The target is a thioesterase domain-containing protein from Bacillota, and the sequence shown may be just one domain of it. The site is a patch of loops and neighbouring strands, which an 87-residue minibinder meets mostly with strands of its own.

Target sequence: MDAHWLEYIRRKFTDTPFFRFLGTTVVDLTVGGAVLSLPVTGDLLNTYGTCHGGVLAALADMSMGIALRTLKVRVVTVELAVNYLQPVFPGTTLAASGRAVYQGHRLIMAETEIKCAGDLVAKGKGTFIVTGPDSEEPDRGPGAPGEHDAEQNSSSTRNPGA

Starting binder: MSAAEKVKKNLPKIIEKLLKLAGGSGVKSAIVIREGLNGEGEYVWMIMVEDDDDKPFAFLIIVDKKDEAKAVFADKDGKVVTVDIPL

Co-folded model of the target and the binder:
Amino acid sequence: MDAHWLEYIRRKFTDTPFFRFLGTTVVDLTVGGAVLSLPVTGDLLNTYGTCHGGVLAALADMSMGIALRTLKVRVVTVELAVNYLQPVFPGTTLAASGRAVYQGHRLIMAETEIKCAGDLVAKGKGTFIVTGPDSEEPDRGPGAPGEHDAEQNSSSTRNPGA
Amino acid sequence: MSAAEKVKKNLPKIIEKLLKLAGGSGVKSAIVIREGLNGEGEYVWMIMVEDDDDKPFAFLIIVDKKDEAKAVFADKDGKVVTVDIPL
């Protein structure tokens, strides 16, 4: 049961536009946990030539959010906080380990640690609101919107979740 | 002598060469913000450089477990490149 849901979550996020844009991959999923990987390419650098803090924040949010999706809930981020502990150099690979740390009825809190070559480079925490239960959706193929109801139109229509 | 010891002895010249490859004008200042083993057991230098035009650059030097030295940085076009450091 859990193994099937975790595989569904992995497939659901592996090919989303934002994952592709950042170059993020899902490394591991557990119930209440997620490990993501992100190579630091030249497009992700700040003006000092190190990894942009916004990239680390996005990775922190994604690692926590996906960890929560393994709990069969839909969530939205209410608060994200990130502590940047070390600069991250280009050509390295980030690993973010997100986990649920408190699950209430409407609120879930999560934490994440981001490492580079085994060294801790950032820590994050977040508060999330449960917006409803989650279940498997029919496979809609690449580029399907996924924030709400199933979308059946394959022509050049806009994504509903924008 | 290990690659890490060779890099350490030649570090100023290595930084000058890396800065030219990255498109910098000349070394105004260079700070090693970290030197030592990373969490995977590779010996690294993390170096911030300011060139004569006050442009900042970031260089990562790695000596891997095969005792081979490489540098990683963004080139003048913003592409991340890896170059071997001949020792």
């Amino acid at each position: 049961m859990d193994a099937h849901w975790l595989e569904y979550i992995r497939r659901k996020f592996t090919d989303t536009p934002f994952f592709r844009f950042l170059g993020t991959t899902v490394v591991d999923l557990t119930v209440g946990g997620a490990v993501l990987s992100l190579p630091v390419t030249g497009d992700l650098l700040n003006t000092y030539g190190t990894c942009h803090g916004g990239v680390l924040a996005a990775l922190a949010d994604m690692s926590m959010g996906i960890a929560l999706r393994t709990l069969k809930v839909r969530v939205v981020t209410v608060e994200l906080a990130v502590n940047y502990l070390q600069p991250v150099f280009p050509g390295t690979t980030l690993a973010a380990s997100g986990r649920a740390v408190y699950q209430g009825h409407r609120l879930i809190m999560a934490e994440t640690e981001i490492k580079c070559a085994g060294d801790l480079v950032a820590k994050g925490k977040g508060t999330f609101i449960v917006t409803g239960p989650d279940s498997e959706e029919p496979d809609r193929g690449p580029g399907a919107p996924g924030e709400h109801d199933a979308e059946q139109n394959s022509s050049s229509t806009r994504n509903p979740g924008a | 002598m290990s690659a890490a010891e060779k890099v350490k002895k030649n570090l100023p010249k290595i930084i000058e060469k890396l800065l030219k490859l990255a498109g910098g004008s000349g070394v105004k200042s260079a700070i090693v913000i970290r030197e030592g083993l990373n969490g995977e057991g590779e010996y690294v230098w993390m170096i911030m450089v300011e060139d004569d035009d006050d442009k900042p650059f970031a260089f990562l030097i790695i000596v891997d477990k095969k005792d081979e030295a490489k540098a990683v940085f963004a080139d003048k076009d913003g592409k991340v490149v890896t170059v071997d450091i001949p020792l």

In the starting model, binder I33, M46, A58 and L60 gather around target F89. Binder P56 rests on target Y48, and V80 on target T41 and P90. Binder R34 and the stretch from N38 to E40 meet target A117 and D119.

All structures and binding outcomes here are computed predictions, not measurements. Each variant mutates the running best, initially the starting binder, and is compared with it.

## Variant 1: A58→M

Is A58→M something I'd regret ordering, binding-wise?

Prediction: Probably; binding gets much worse.

Binder A58, on strand 3, lies against target F89. With methionine, no reliable complex emerges. Methionine often suits an aromatic neighbour, but this spot may only have room for something small.

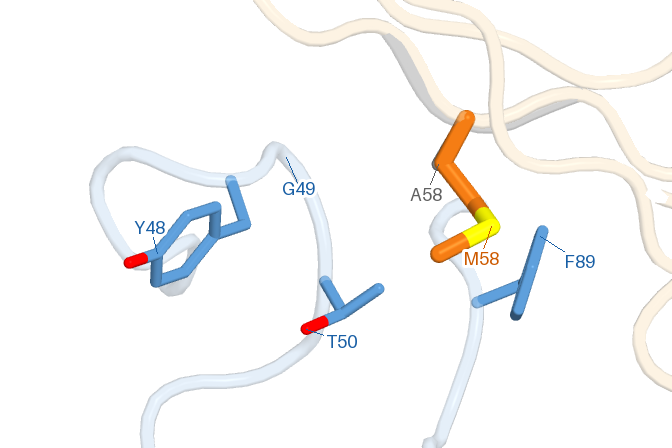
A58→M is overlaid on the earlier pose near target Y48, G49, T50 and F89, with the old side chain gray, the new one orange and target residues blue. Each close-up shows one of several predicted models, with close polar atoms joined by dashes; the discussion ignores those that don't recur across predictions.

## Variant 2: G39→R

Does G39→R leave a worse binder than the running best?

Prediction: Yes, it binds far worse.

The backbone of binder G39, in a loop, hydrogen-bonds to target D119 and to the backbone of target A117. Arginine might seem a natural partner for the aspartate, yet the binder's placement becomes uncertain. The loop may need glycine's freedom to bend.

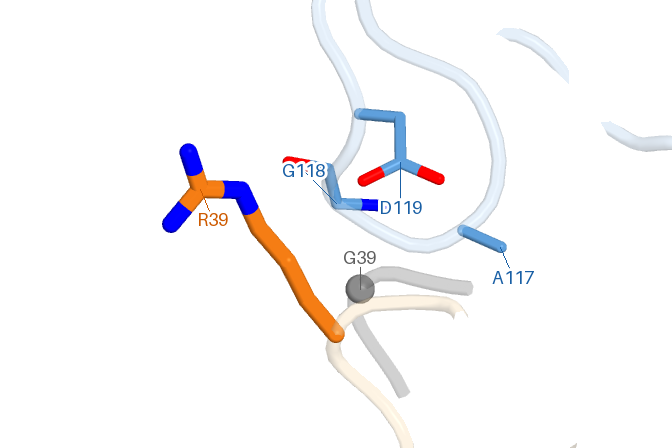
G39→R is shown with target A117, G118 and D119.

## Variant 3: V80→F

Could you tell me whether V80→F tends to improve or spoil binding?

Prediction: It tends to spoil it badly.

Binder V80, on strand 5, nestles against target T41 and P90. Phenylalanine keeps the position hydrophobic but gives no dependable pose, perhaps because its ring is too bulky.

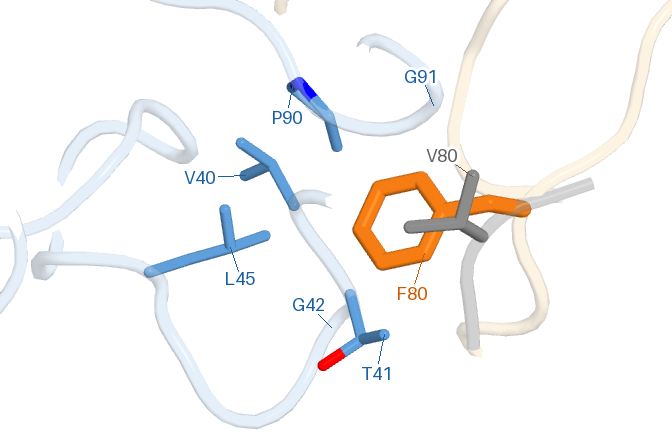
V80→F is shown with target T41, G42, L45 and P90.

## Variant 4: R34→F and M46→F

Would I regret ordering R34→F with M46→F?

Prediction: Probably; binding drops sharply.

Binder R34, on strand 1, forms a salt bridge with target D119, while M46, on strand 2, touches target F89. The variant has no convincing docked arrangement. The lost charge pair or crowding at F89 could be responsible, and this test cannot separate them.

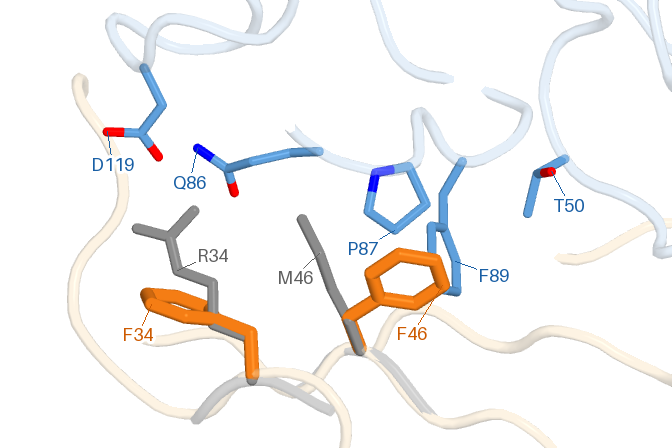
R34→F and M46→F are overlaid on the earlier pose near target Q86, P87, F89 and D119.

## Variant 5: G78→K

Is the binder worse after G78→K than the running best is?

Prediction: No, it binds better.

Binder G78, on strand 5, only grazes target G42, whereas lysine settles against it. The longer side chain plausibly adds contact surface. Its positive charge may also suit nearby target D43, although no salt bridge appears. K78 joins the running best.

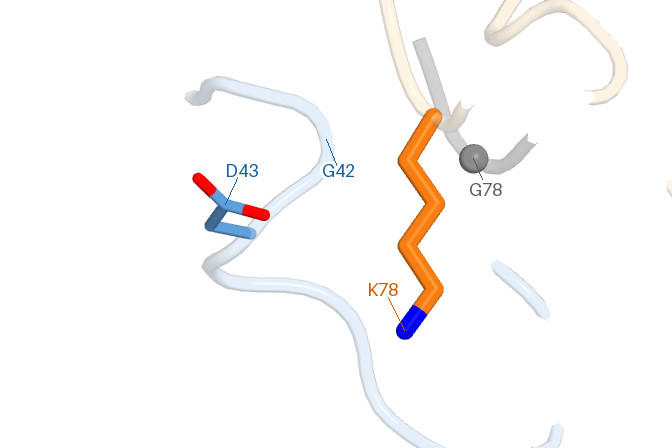
G78→K is shown with target G42 and D43.

## Variant 6: F59→Y

Does F59→Y tend to help or harm binding?

Prediction: It tends to harm it severely.

Binder F59, on strand 3, just brushes target F89. Tyrosine adds only a hydroxyl, yet the complex can no longer be placed reliably. So faint a contact does not explain the result.

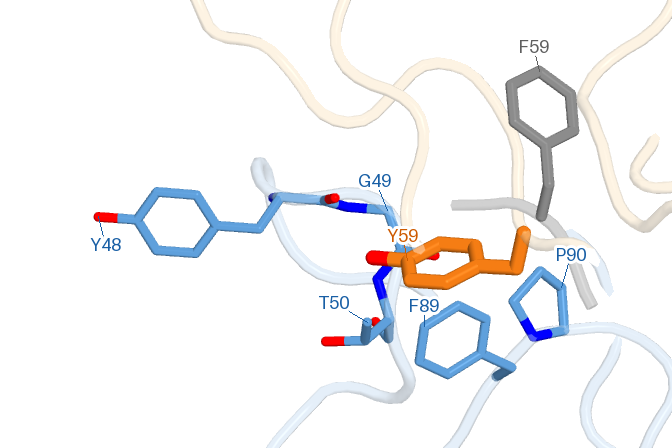
F59→Y is overlaid on the earlier pose near target Y48, F89 and P90.

## Variant 7: R34→P and M48→F

Is R34→P with M48→F an order I'd regret?

Prediction: Probably; binding is far poorer.

In the running best, binder R34 reaches both target Q86 and D119, and binder M48, on strand 2, fits against target Y48, T50 and F89. The variant yields no trustworthy pose. Proline removes the charge and can disrupt a strand, while phenylalanine is less adaptable than methionine, so either could be at fault.

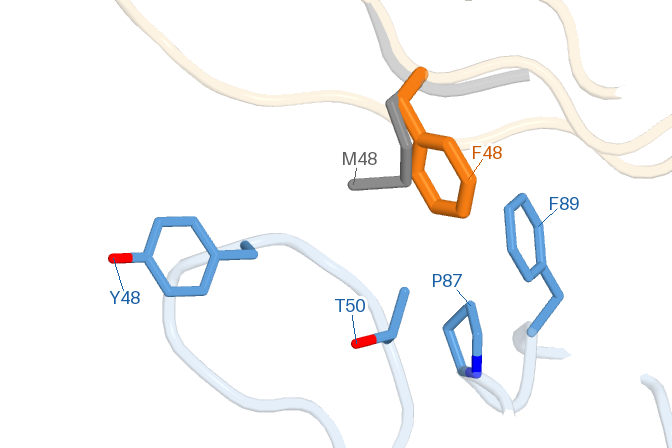
M48→F is overlaid on the earlier pose near target Y48, T50, P87 and F89.

## Variant 8: A74→W

Does A74→W make this a worse binder than the running best?

Prediction: Yes, by a wide margin.

Binder A74, on strand 4, sits against target P90. Tryptophan can stack well on proline, but here the binding arrangement becomes uncertain. A space that suits a methyl group probably cannot hold two fused rings.

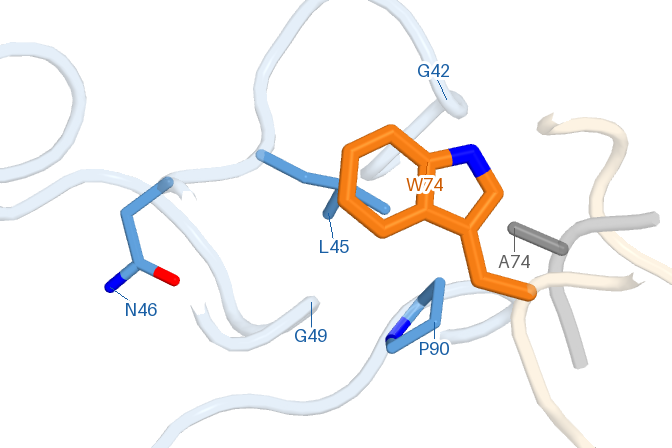
A74→W is shown with target G42, L45, G49 and P90.

## Variant 9: N38→K

Could you say whether N38→K improves or spoils binding?

Prediction: It spoils it considerably.

Binder N38, on strand 1, leans on target A117 just before the hydrogen-bonding loop. Lysine leaves no reliable pose, despite the negative charge of target D119 nearby. The compact asparagine may help shape the turn.

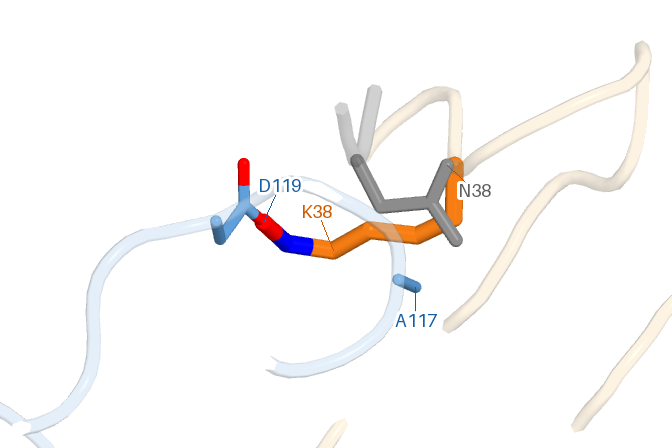
N38→K is shown with target A117 and D119.

## Variant 10: G39→Q and A58→L

Would ordering G39→Q with A58→L be a cause for regret?

Prediction: Probably; binding falls steeply.

These mutations enlarge the binder glycine that bonds to target A117 and D119, and the alanine against target F89. No credible complex results. Neither can be blamed alone, but the outcome agrees with variants 1 and 2, suggesting that both positions need to stay small.

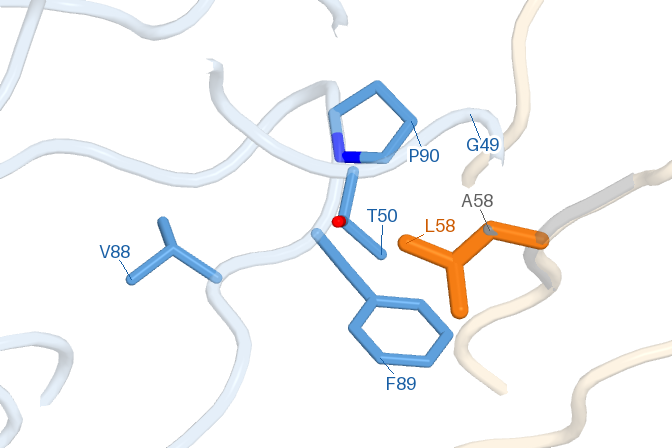
A58→L is overlaid on the earlier pose near target G49, T50, F89 and P90.

## Variant 11: M46→Q

Is the binder worse with M46→Q than the running best is?

Prediction: No, it binds better.

Glutamine at binder position 46 keeps methionine's contact with target F89. Elsewhere, binder A58 gains a contact with target G49, while K78 loses its hold on target G42. Glutamine has a similar reach with a polar tip, and may let the binder seat itself a little differently. Q46 is carried forward alongside K78.

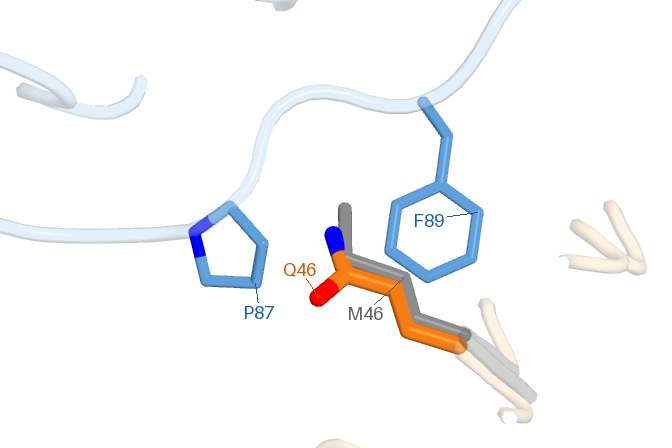
M46→Q is shown with target P87 and F89.

## Variant 12: N38→Y and F57→M

Do N38→Y and F57→M together tend to improve or spoil binding?

Prediction: They tend to spoil it badly.

Binder N38 contacts target A117, and F57, on strand 3, skims target Y48. After both mutations, the pose is unreliable. Variant 9 makes position 38 a suspect, but losing the F57 ring could also unsettle the binder.

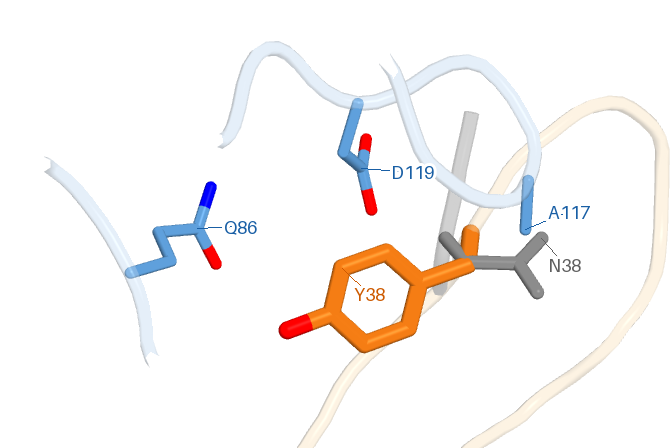
N38→Y is overlaid on the earlier pose near target Q86, A117 and D119.

## Variant 13: Q46→M and L60→N

Is Q46→M with L60→N something I'd regret ordering?

Prediction: Probably; binding gets much worse.

The restored binder methionine touches target P87 and F89. On strand 3, L60 packs against target F89, but asparagine only grazes F89 and T92. Binder V72 gains contact with target G91, while N38 loses target A117 and A58 loses target G49. Undoing the earlier gain at position 46 and weakening the hydrophobic cover on F89 probably both contribute.

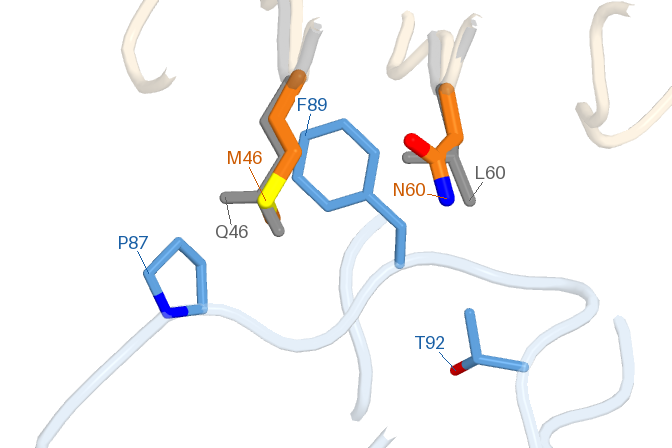
Q46→M and L60→N are shown with target P87, F89 and T92.

## Variant 14: P56→N

Does P56→N give a worse binder than the running best?

Prediction: No, it binds better.

Binder position 56, on strand 3, rests against target Y48 as either proline or asparagine. Elsewhere, binder V72 picks up target G91 and K78 regains target G42. Asparagine frees the backbone from proline's ring and adds a small polar group, either of which might ease the fit. N56 joins Q46 and K78.

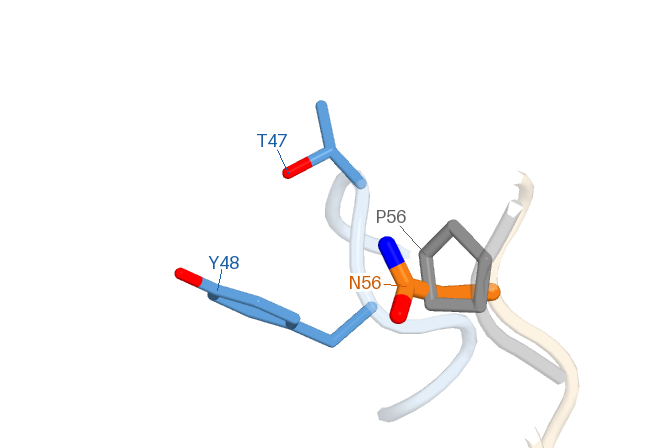
P56→N is shown with target T47 and Y48.

## Variant 15: R34→H and E40→V

Would you expect R34→H with E40→V to help or harm binding?

Prediction: The pair tends to harm it.

Histidine at binder position 34 loses arginine's salt bridge to target D119 and makes no lasting contact. In the binder loop, valine keeps both the backbone hydrogen bond and the packing that E40 has with target A117. The missing salt bridge is therefore the likelier cause, though neither mutation is tested alone.

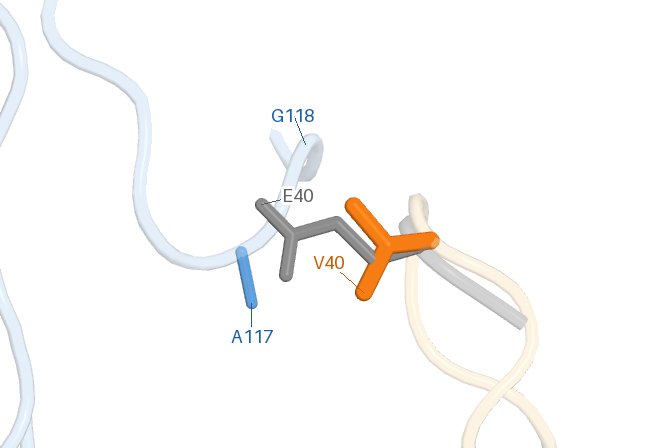
E40→V is shown with target A117 and G118.

## Variant 16: N56→I

Is N56→I a mutation I'd regret ordering?

Prediction: Probably; binding gets worse.

Isoleucine still lies against target Y48, so the contacts alone do not explain the decline. Asparagine now outperforms both proline and isoleucine at binder position 56, which suggests that a small polar side chain suits this spot better than a hydrophobic one.

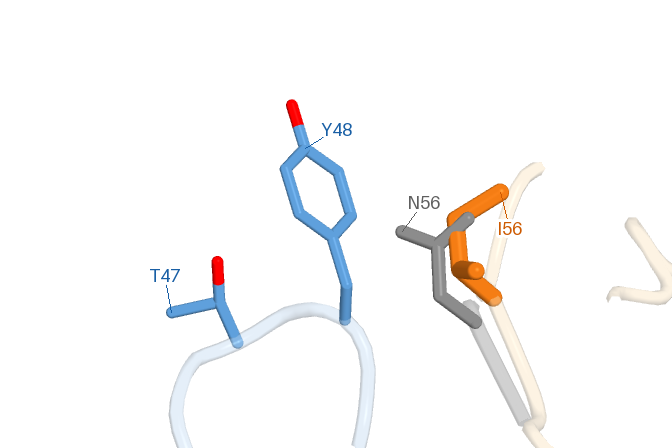
N56→I is shown with target T47 and Y48.

## Variant 17: V80→H

Is the binder worse after V80→H than the running best is?

Prediction: Yes, it binds far worse.

Binder V80 now fits against target T41, P90 and G91, and histidine leaves the pose in doubt. A polar ring fares poorly here, as the hydrophobic ring does in variant 3, which points to size or shape as the limit.

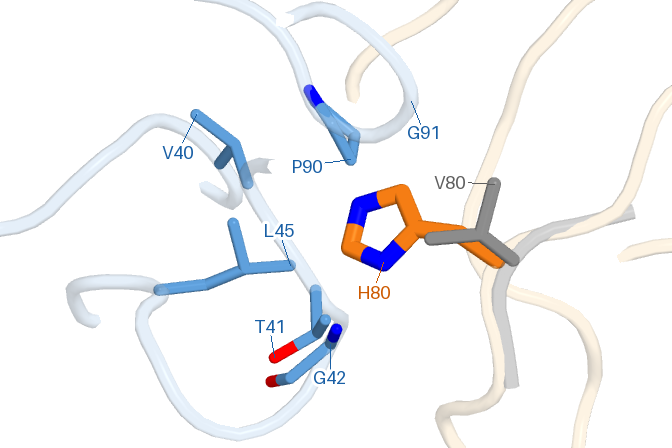
V80→H is overlaid on the earlier pose near target T41, G42, P90 and G91.

## Variant 18: V44→I and V72→S

Could you tell me whether V44→I with V72→S improves or spoils binding?

Prediction: The pair tends to improve it.

Binder position 44, on strand 2, makes no stable target contact as valine or isoleucine. On strand 4, V72 packs against target G91, whereas serine only brushes P90 and G91. Binder R34 regains its hydrogen bond to target Q86, while K78 loses target G42 and V80 loses target G91. These shifts do not clearly explain the gain, and neither mutation can take the credit alone. Both are kept.

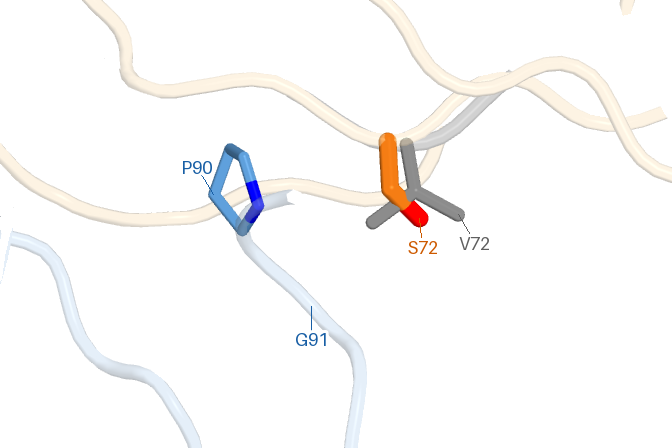
V72→S is shown with target P90 and G91.

## What the target wants from a binder

The best design overall is variant 18, which carries V44→I, M46→Q, P56→N, V72→S and G78→K. It is predicted to bind far better than the starting binder, and its interface is modelled with confidence.

Final binder: MSAAEKVKKNLPKIIEKLLKLAGGSGVKSAIVIREGLNGEGEYIWQIMVEDDDDKNFAFLIIVDKKDEAKASFADKDKKVVTVDIPL

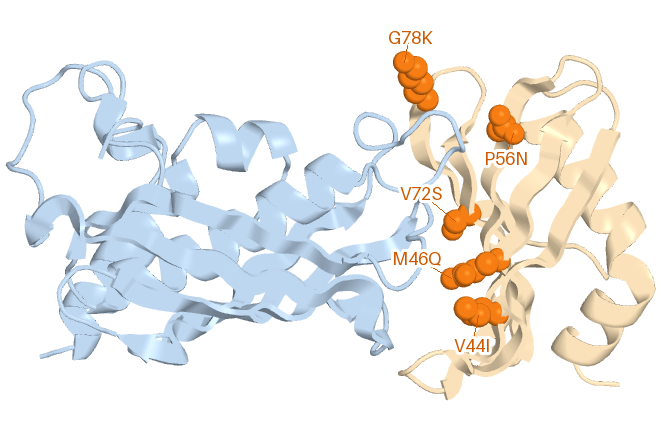
The final complex is shown with the target pale blue, the binder pale orange and the side chains that differ from the start as orange spheres.

The predictions favor a close fit around target F89, supplied by binder I33, Q46, M48, A58 and L60. This cluster is mostly hydrophobic, with a small residue at 58, although glutamine is preferred to methionine at 46. Beside it, target Y48 is best served by the small, polar binder N56, and target T41 and P90 by the compact V80.

At target Q86, A117 and D119, the predictions favor keeping binder R34 for its hydrogen bond and salt bridge, along with N38 and G39. G39 and E40 hydrogen-bond through their backbones. Lysine is favored over glycine at binder position 78, though its contact with target G42 comes and goes.

The main thing the predictions argue against is added bulk at binder positions 38, 39, 58, 74 and 80. They also disfavor tyrosine at 59 and isoleucine at 56. Replacing R34 or L60 looks risky too, although those changes appear only in combination with others.